The target is a DUF559 domain-containing protein from Alphaproteobacteria.

Target sequence: MRAERKTFDRAKALRRDLSLPEVVLWECLRGRRLGGLRFRRQHPVGPYVLDFYCAKPRLAVEVDGAHHDLPEQMSHDQRRDSWLGAQGIRVIRIAATDILDERALDGMLVMIAGAAEREGG

Starting minibinder sequence: SAKRILRIVKMADRILDRAAREAAERPELKEDPEYRQEVFEIFQFLKNLPPDLRKRARALRRELRRERNQ

Here is the predicted structure of the unmutated complex.
Amino acid sequence: MRAERKTFDRAKALRRDLSLPEVVLWECLRGRRLGGLRFRRQHPVGPYVLDFYCAKPRLAVEVDGAHHDLPEQMSHDQRRDSWLGAQGIRVIRIAATDILDERALDGMLVMIAGAAEREGG
Amino acid sequence: SAKRILRIVKMADRILDRAAREAAERPELKEDPEYRQEVFEIFQFLKNLPPDLRKRARALRRELRRERNQ
Repeated sequence: MRAERKTFDRAKALRRDLSLPEVVLWECLRGRRLGGLRFRRQHPVGPYVLDFYCAKPRLAVEVDGAHHDLPEQMSHDQRRDSWLGAQGIRVIRIAATDILDERALDGMLVMIAGAAEREGG
Repeated sequence: SAKRILRIVKMADRILDRAAREAAERPELKEDPEYRQEVFEIFQFLKNLPPDLRKRARALRRELRRERNQ
């Protein structure tokens, strides 16, 4: 049951436009296509929205490199990862350029599946 | 850089082709919001290409369709 006061802009405030690398990666993860793992897209947790999240292994996968990294942005990512780690959530960052390269993408998918098997994050 | 963008167009075209074939077999997918958003994002990428690359992307996609229909 959705909350009735779930007004107009709350869902919009938590979501952002997808980038092409995110669309490509989701095509590989959706529908339990990667090892039967159930990923969710744009998953909200605390003050953050995760690009992709698999609840059973508590594994987040984040697409990186669509934006230039500034020192301040790297500090924010470190704080975000620490906070997520305190929640028991592991984070894997994958370069957008690797997703948009068909051969590299296969390697990235193996890495994600392997990380999901390594429980205990 | 044009080479890199056209390779991405090739990946995008293959995703659209798979999505269209899945929807042909399972028409209810056309009503799925996530399916619609993904197709929309790919078309926005193609639409936002510079005009010269857009023309080349259209030509590439026609060739890819011909190859699939052989």

All structures and outcomes here are computed predictions, plausible but unverified by measurement.

## Step 1: I8W and I15N

Both mutations fall in the binder's first helix, where Ile8 rests on target Leu100 and Ile15 lies against target Val24 and Glu27. The pair is expected to weaken binding greatly, so the starting design remains the reference, the best so far and the base for the next step.

The variant has no reliable placement on the target. Tryptophan may be too bulky for position 8, and polar asparagine gives up hydrophobic surface, but their effects cannot be separated.

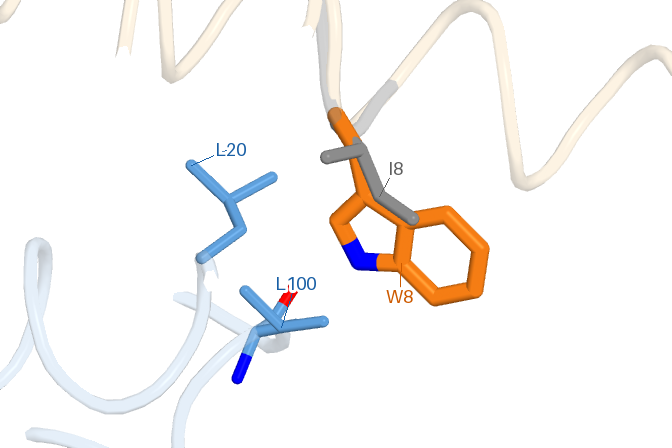
I8W laid onto the reference pose, with the old side chain in gray, the new one in orange, and target Leu20 and Leu100 in blue. Here and below, any dashes link polar atoms that lie close in one sampled model; the discussion ignores those that don't recur across predictions.

## Step 2: M11R and Q37M

Binder Met11 sits against target Leu100 and Glu102, while Gln37, in the binder's third helix, touches target Leu18. Relative to the reference, these mutations weaken the predicted association, and neither is kept.

It is unclear how this variant would dock. Arginine might seem a natural partner for target Glu102, but losing methionine's nonpolar contact with Leu100 could matter more.

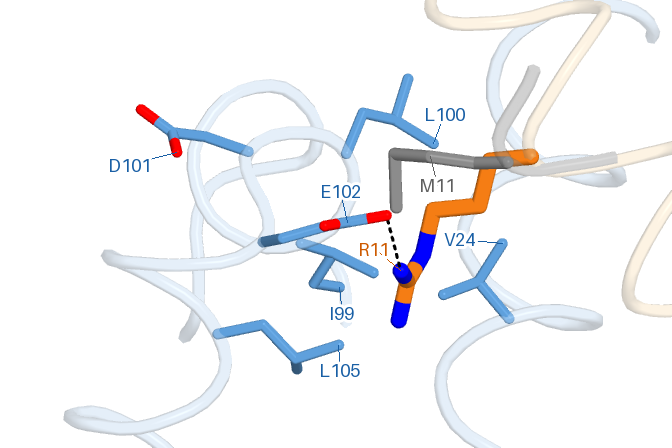
M11R among target residues including Val24, Leu100 and Glu102.

## Step 3: A12L and E38Q

Binder Ala12 makes no lasting contact. Binder Glu38 touches target Val23, hydrogen-bonds to Trp26 and forms a salt bridge with Arg41, while lying near the similarly charged Glu27. The mutations yield a binder predicted to grip the target far more firmly, and it becomes the reference.

Leu12 now reaches target Leu20, and Gln38 hydrogen-bonds to target Glu27 while staying against Val23. Elsewhere, binder Arg4 pairs with target Asp101, binder Arg18 leans on target Arg33, and binder Glu34 takes over the hydrogen bond to target Trp26. Added hydrophobic contact and relief of charge repulsion may both contribute.

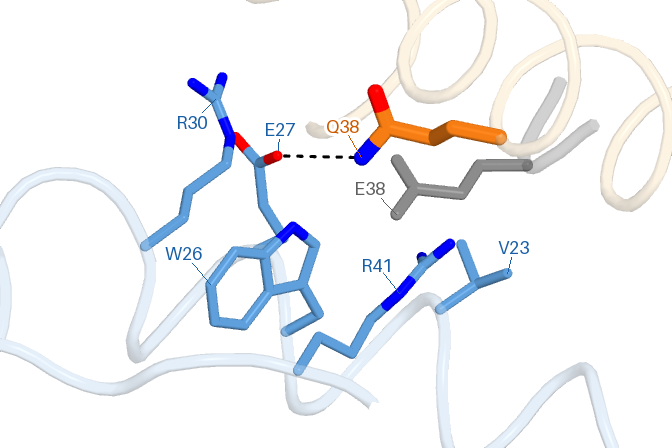
E38Q with target Val23, Trp26, Glu27, Arg30 and Arg41.

## Step 4: R18P and E41V

Binder Arg18 forms a salt bridge with target Glu27 and lies along Arg33, and binder Glu41 touches target Val23. This variant's predicted grip is much looser than before, so the reference stands.

No dependable bound arrangement emerges. Proline is the likelier culprit, since it removes the salt bridge and lacks the backbone hydrogen-bond donor that a helix needs, though valine's share is not isolated.

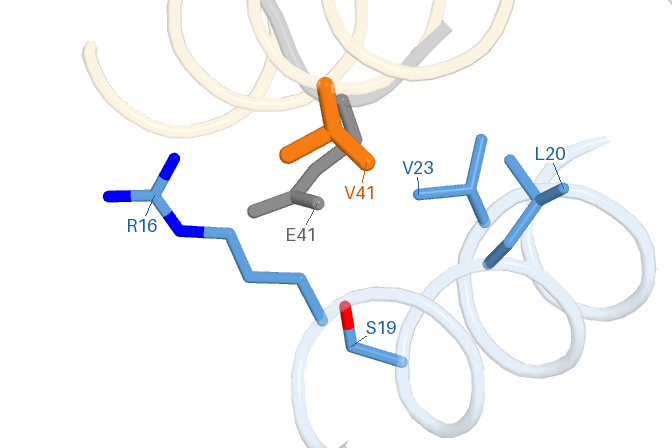
E41V laid onto the reference pose, near target Ser19, Leu20 and Val23.

## Step 5: F40D and F45I

In the binder's third helix, Phe40 has no steady partner and Phe45 presses on target Leu20. Replacing both is expected to weaken binding sharply, and the variant is set aside.

Its position on the target is uncertain. Isoleucine may not reach Leu20 as the aromatic ring does, and aspartate, a poor helix former, could unsettle the helix.

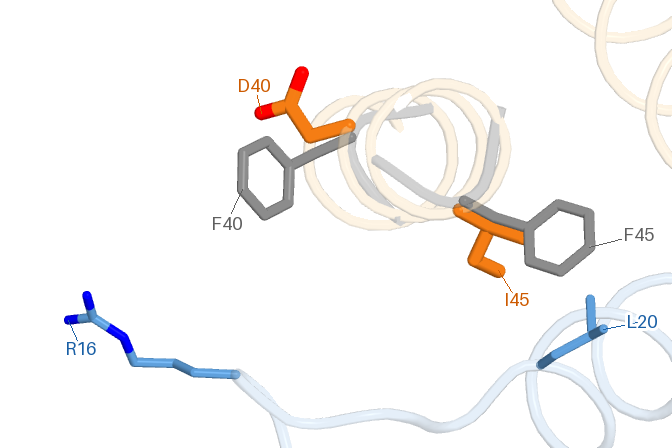
F45I and F40D with target Arg16 and Leu20.

## Step 6: L12R and I15V

Binder Leu12 covers target Leu20, and one turn along, binder Ile15 meets target Val24 and Glu27. Relative to the reference, the two mutations greatly weaken the modelled association and are dropped.

No trustworthy contacts can be assigned. Putting a charge against target Leu20 is probably costly, and the shorter valine may add a packing gap next door.

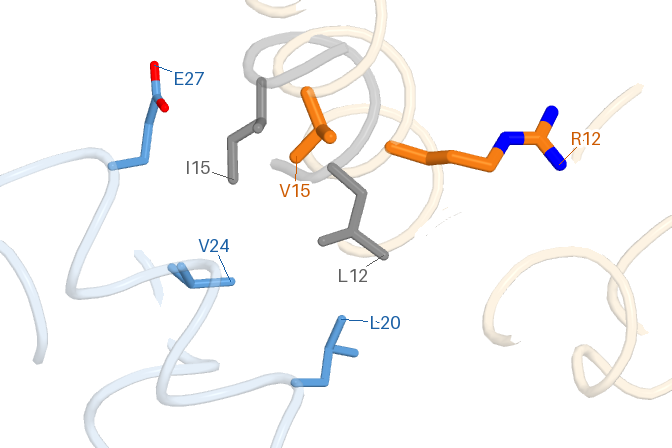
I15V and L12R laid onto the reference pose, with target Leu20, Val24 and Glu27.

## Step 7: I8E and R14K

Binder Ile8 contacts target Leu100, and binder Arg14 makes a salt bridge with target Glu102. These mutations yield a binder computed to grip far less firmly, leaving the reference in place.

The variant finds no clear seat. Lysine preserves the positive charge at position 14, so suspicion falls mainly on glutamate, which would face a nonpolar leucine.

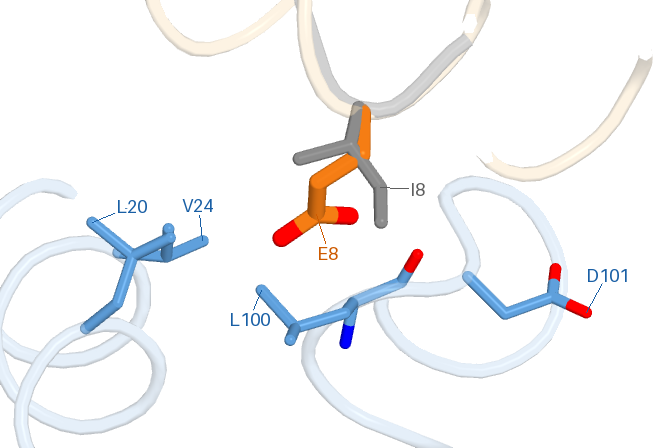
I8E laid onto the reference pose, with target Leu20, Val24, Leu100 and Asp101.

## Step 8: I15R and E41Q

Binder Ile15 and Glu41 approach the same target helix, the first at Val24 and Glu27, the second at Val23. The variant's predicted grip is about as tight as before, and the reference is retained.

The binder docks differently, however, with Arg15 on target Val23 and Gln41 against target Leu20 and Leu100. The new arrangement may make up for lost contacts, so this says little about whether arginine fits the original one.

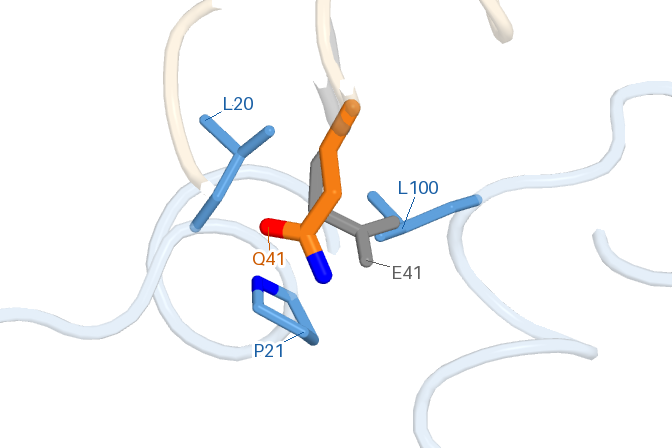
E41Q with target Leu20, Pro21 and Leu100, the old binder laid onto the new pose.

## Step 9: R4Q and I42W

Binder Arg4 hydrogen-bonds to the backbone of target Thr97 and pairs with Asp101, while binder Ile42 rests on target Val23. The mutations are expected to weaken binding substantially, and neither carries forward.

The bound geometry is unresolved. Glutamine cannot keep the salt bridge and tryptophan may crowd Val23, either of which could account for the loss.

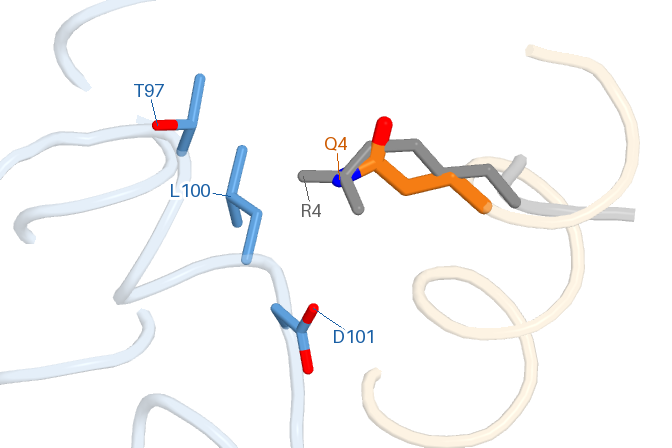
R4Q laid onto the reference pose, beside target Thr97, Leu100 and Asp101.

## Step 10: I8N and E22Q

Near opposite ends of the binder's first helix, Ile8 touches target Leu100 and Glu22 forms salt bridges with target Arg30 and Arg33. Relative to the reference, this pair severely weakens the predicted association and is discarded.

No convincing complex results. Every replacement of Ile8 so far accompanies a large loss, suggesting that Leu100 prefers an aliphatic partner. Each comes with another mutation, though, and here neutralizing Glu22 could matter just as much.

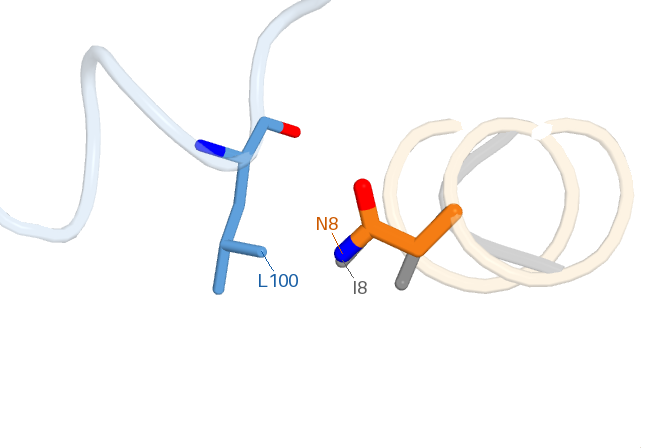
I8N laid onto the reference pose, next to target Leu100.

## Step 11: Q38K and I42K

Binder Gln38 and Ile42 both touch target Val23, and Gln38 also hydrogen-bonds to target Glu27. Two lysines yield a binder predicted to grip much less firmly, so the reference holds.

The variant cannot be placed with confidence. Although Lys38 could in principle pair with target Glu27, surrounding the nonpolar Val23 with charges probably costs more than that would return.

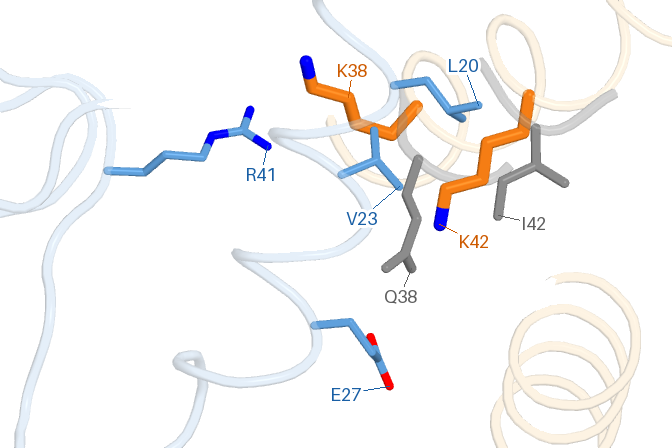
Q38K and I42K laid onto the reference pose, with target Leu20, Val23, Glu27 and Arg41.

## Step 12: M11D and R18W

Binder Met11 lies on target Leu100 and Glu102, and binder Arg18 pairs with target Glu27 alongside Arg33. This variant's modelled grip is far looser than before, and it is not kept.

The binder adopts another orientation, with Asp11 against the like-charged target Glu27 and Trp18 on target Leu14 and Asp17. Losing both a hydrophobic anchor and a salt bridge plausibly dislodges the first helix.

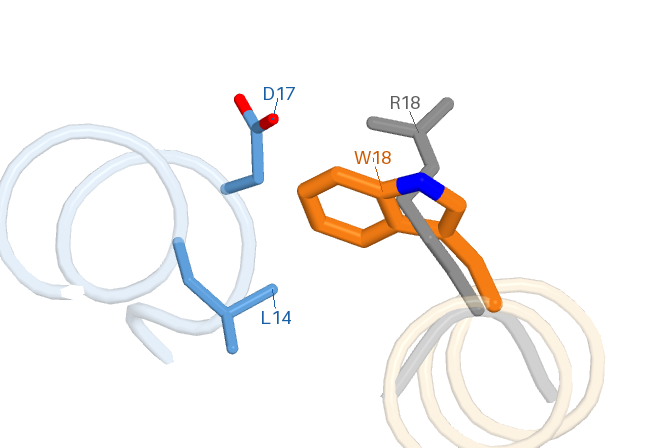
R18W with target Leu14 and Asp17, the old binder laid onto the new pose.

## Step 13: Q38T and F40R

Binder Gln38 touches target Val23 and hydrogen-bonds to Glu27, whereas binder Phe40 has no consistent contact. The mutations are expected to improve binding, and this variant becomes the reference.

Thr38 keeps the Val23 contact without the hydrogen bond, and Arg40 forms a salt bridge with target Asp17. Binder Gln37 gains contact with Asp17 and a hydrogen bond to target Arg41, while binder Arg4 loses its bridge to target Asp101. The new charge pair is an appealing explanation, although threonine may also help.

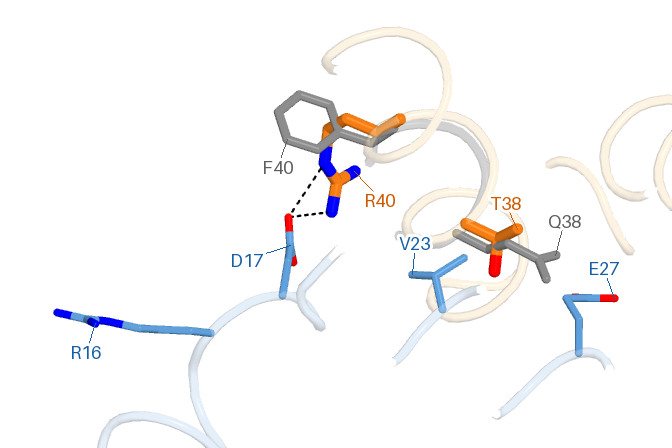
Q38T and F40R with target Arg16, Asp17, Val23 and Glu27.

## Step 14: E34G and E41K

Binder Glu34 hydrogen-bonds to target Trp26 and pairs with target Arg41. Binder Glu41 touches target Val23, close to the negative Asp17. Relative to the reference, the mutations leave the predicted association essentially unaltered and are not adopted.

Lys41 forms a salt bridge with target Asp17 and still meets Val23. Gly34 only grazes target Arg41, and binder Arg4 loses its hydrogen bond to target Thr97. A gain at position 41 may be cancelling a loss at position 34.

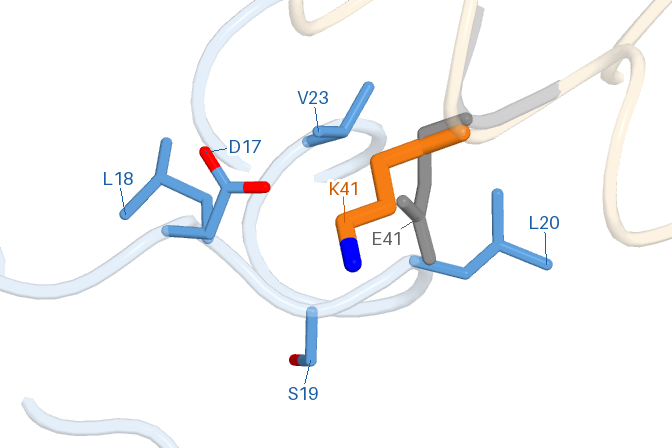
E41K with target Asp17, Leu18, Ser19, Leu20 and Val23.

## Step 15: M11R and E28G

Binder Met11 contacts target Leu100 and Glu102, while Glu28, in the binder's second helix, has no regular partner on the target. The pair yields a binder expected to grip far less firmly, and the reference is unchanged.

Arg11 pairs with target Glu27 and the binder shifts, while Gly28 stays out of contact. Binder Arg4, Ile8 and Arg18 lose their links to target Thr97, Leu100 and Glu27, respectively. Together with step 2, this points to arginine being a poor substitute for Met11, although glycine could also destabilize its helix.

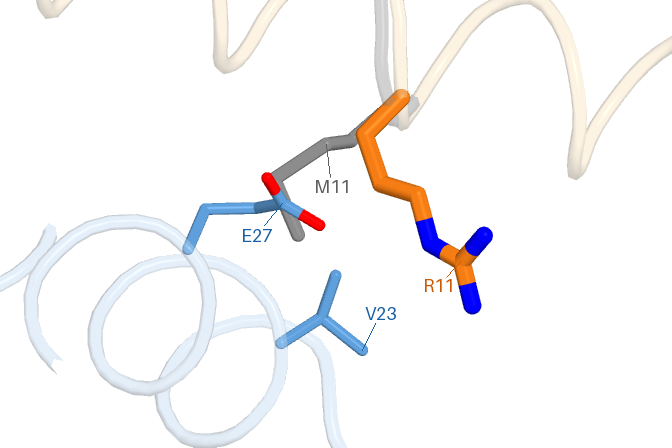
M11R with target Val23 and Glu27, the old binder laid onto the new pose.

## Step 16: R14W and E34D

Binder Arg14 pairs with target Glu102, and binder Glu34 engages target Trp26 and Arg41. The variant's computed grip is much looser than before, so both mutations are left behind.

The binder sits differently, and neither new residue holds a steady contact. Tryptophan removes a charge, while aspartate may be too short to reach glutamate's partners. Since step 14 tolerates losing Glu34, albeit with possible compensation, Arg14 may be the greater loss.

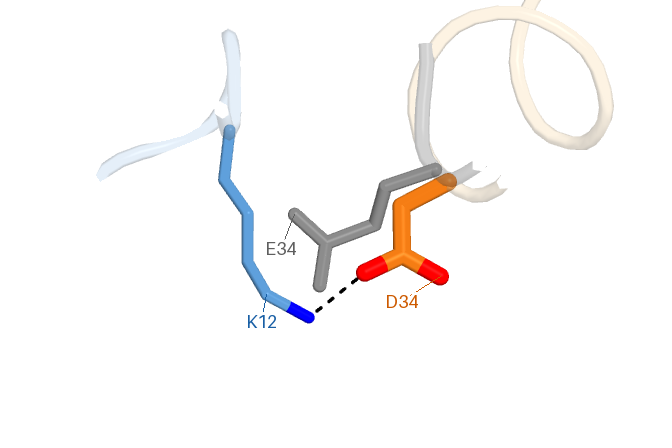
E34D with target Lys12, the old binder laid onto the new pose.

## Step 17: R18M and I42L

Binder Arg18 bridges to target Glu27 near the positive Arg30 and Arg33, and binder Ile42 lightly brushes target Leu20 and Val23. These mutations are expected to weaken binding greatly, and the reference stays.

The binder slides, bringing Met18 against target Phe8, Ala11, Lys12 and Arg15, while Leu42 just skims target Leu20. Binder Met11 trades target Leu100 for Val24, and the hydrogen bonds to target Thr97 and Trp26 disappear. As I42L is conservative, the likelier reading is that Arg18 helps hold the binder in register despite its positive neighbours.

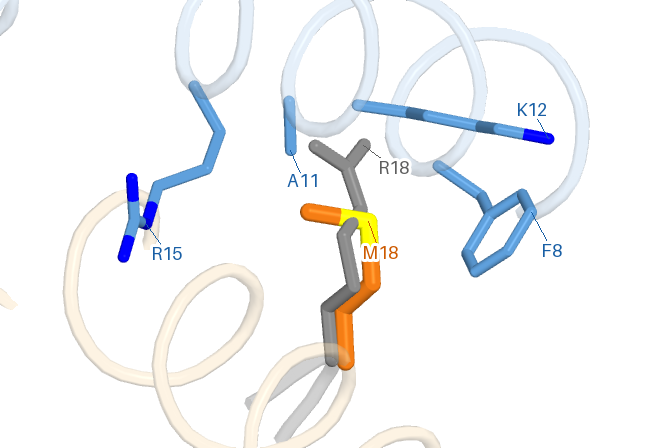
R18M with target Phe8, Ala11, Lys12 and Arg15, the old binder laid onto the new pose.

## Step 18: Q37M and E41V

Binder Gln37 touches target Asp17 and Leu18 and hydrogen-bonds to target Asp17 and Arg41. Binder Glu41 rests on target Val23, near the like charge of Asp17. Relative to the reference, the pair strengthens the predicted association, and both mutations are kept.

Met37 lies against target Asp17 and Leu18, and Val41 meets target Asp17, Leu20 and Val23. Less repulsion and more hydrophobic coverage probably outweigh the lost hydrogen bonds, even as binder Arg18 gives up its salt bridge to target Glu27 and binder Glu34 its packing against target Arg41. This also suggests that M11R and R18P drive the losses in steps 2 and 4, though the surrounding sequence differs.

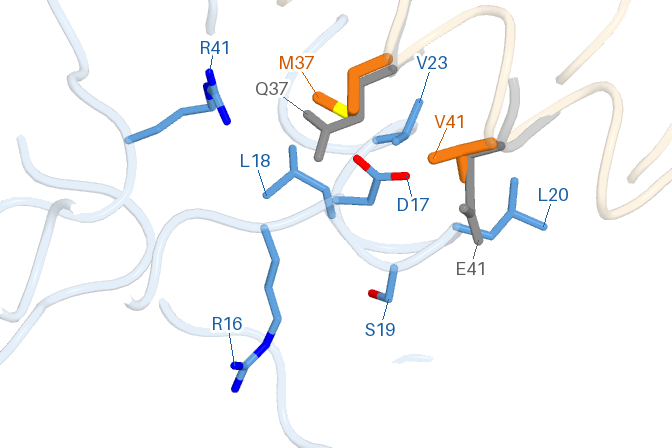
E41V and Q37M with target residues including Asp17, Leu18, Leu20, Val23 and Arg41.

## What this target wants

The step 18 variant is the best overall. It carries A12L, Q37M, E38T, F40R and E41V, and is predicted to bind far better than the start.

Final sequence: SAKRILRIVKMLDRILDRAAREAAERPELKEDPEYRMTVRVIFQFLKNLPPDLRKRARALRRELRRERNQ

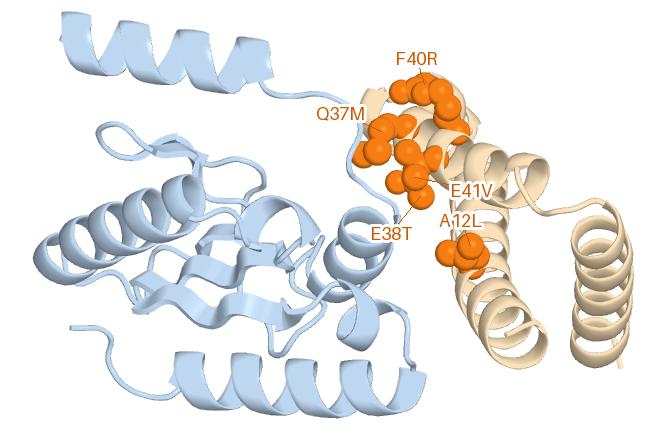
The whole final complex, with the target in pale blue, the binder in pale orange and side chains that differ from the start as orange spheres.

The predictions favor a hydrophobic core spread across two binder helices. On the first, Ile8 and Met11 cover target Leu100, Leu12 meets target Leu20, and Ile15 sits on target Val24. On the third, Met37, Val41, Ile42 and Phe45 cover target Leu18, Leu20 and Val23. Binder position 38, near target Val23 and Glu27, fares best in designs with a neutral side chain such as threonine or glutamine.

Around that core, the predictions favor complementary charges: binder Arg14 with target Glu102, binder Glu22 with target Arg30 and Arg33, and binder Arg40 with target Asp17. Hydrogen bonds complete the rim, running from binder Arg4 and Arg18 to the target backbone at Thr97 and Glu27, and from binder Glu34 to target Trp26.

Because the mutations come in pairs, the warnings for individual positions are inferences. The predictions favor keeping charge away from binder positions 8, 11, 12 and 42, avoiding tryptophan at 8 and 42, and leaving Arg14, Arg18 and Phe45 in place. They also favor avoiding acidic side chains at binder positions 38 and 41, where these would face the target's own Glu27 and Asp17.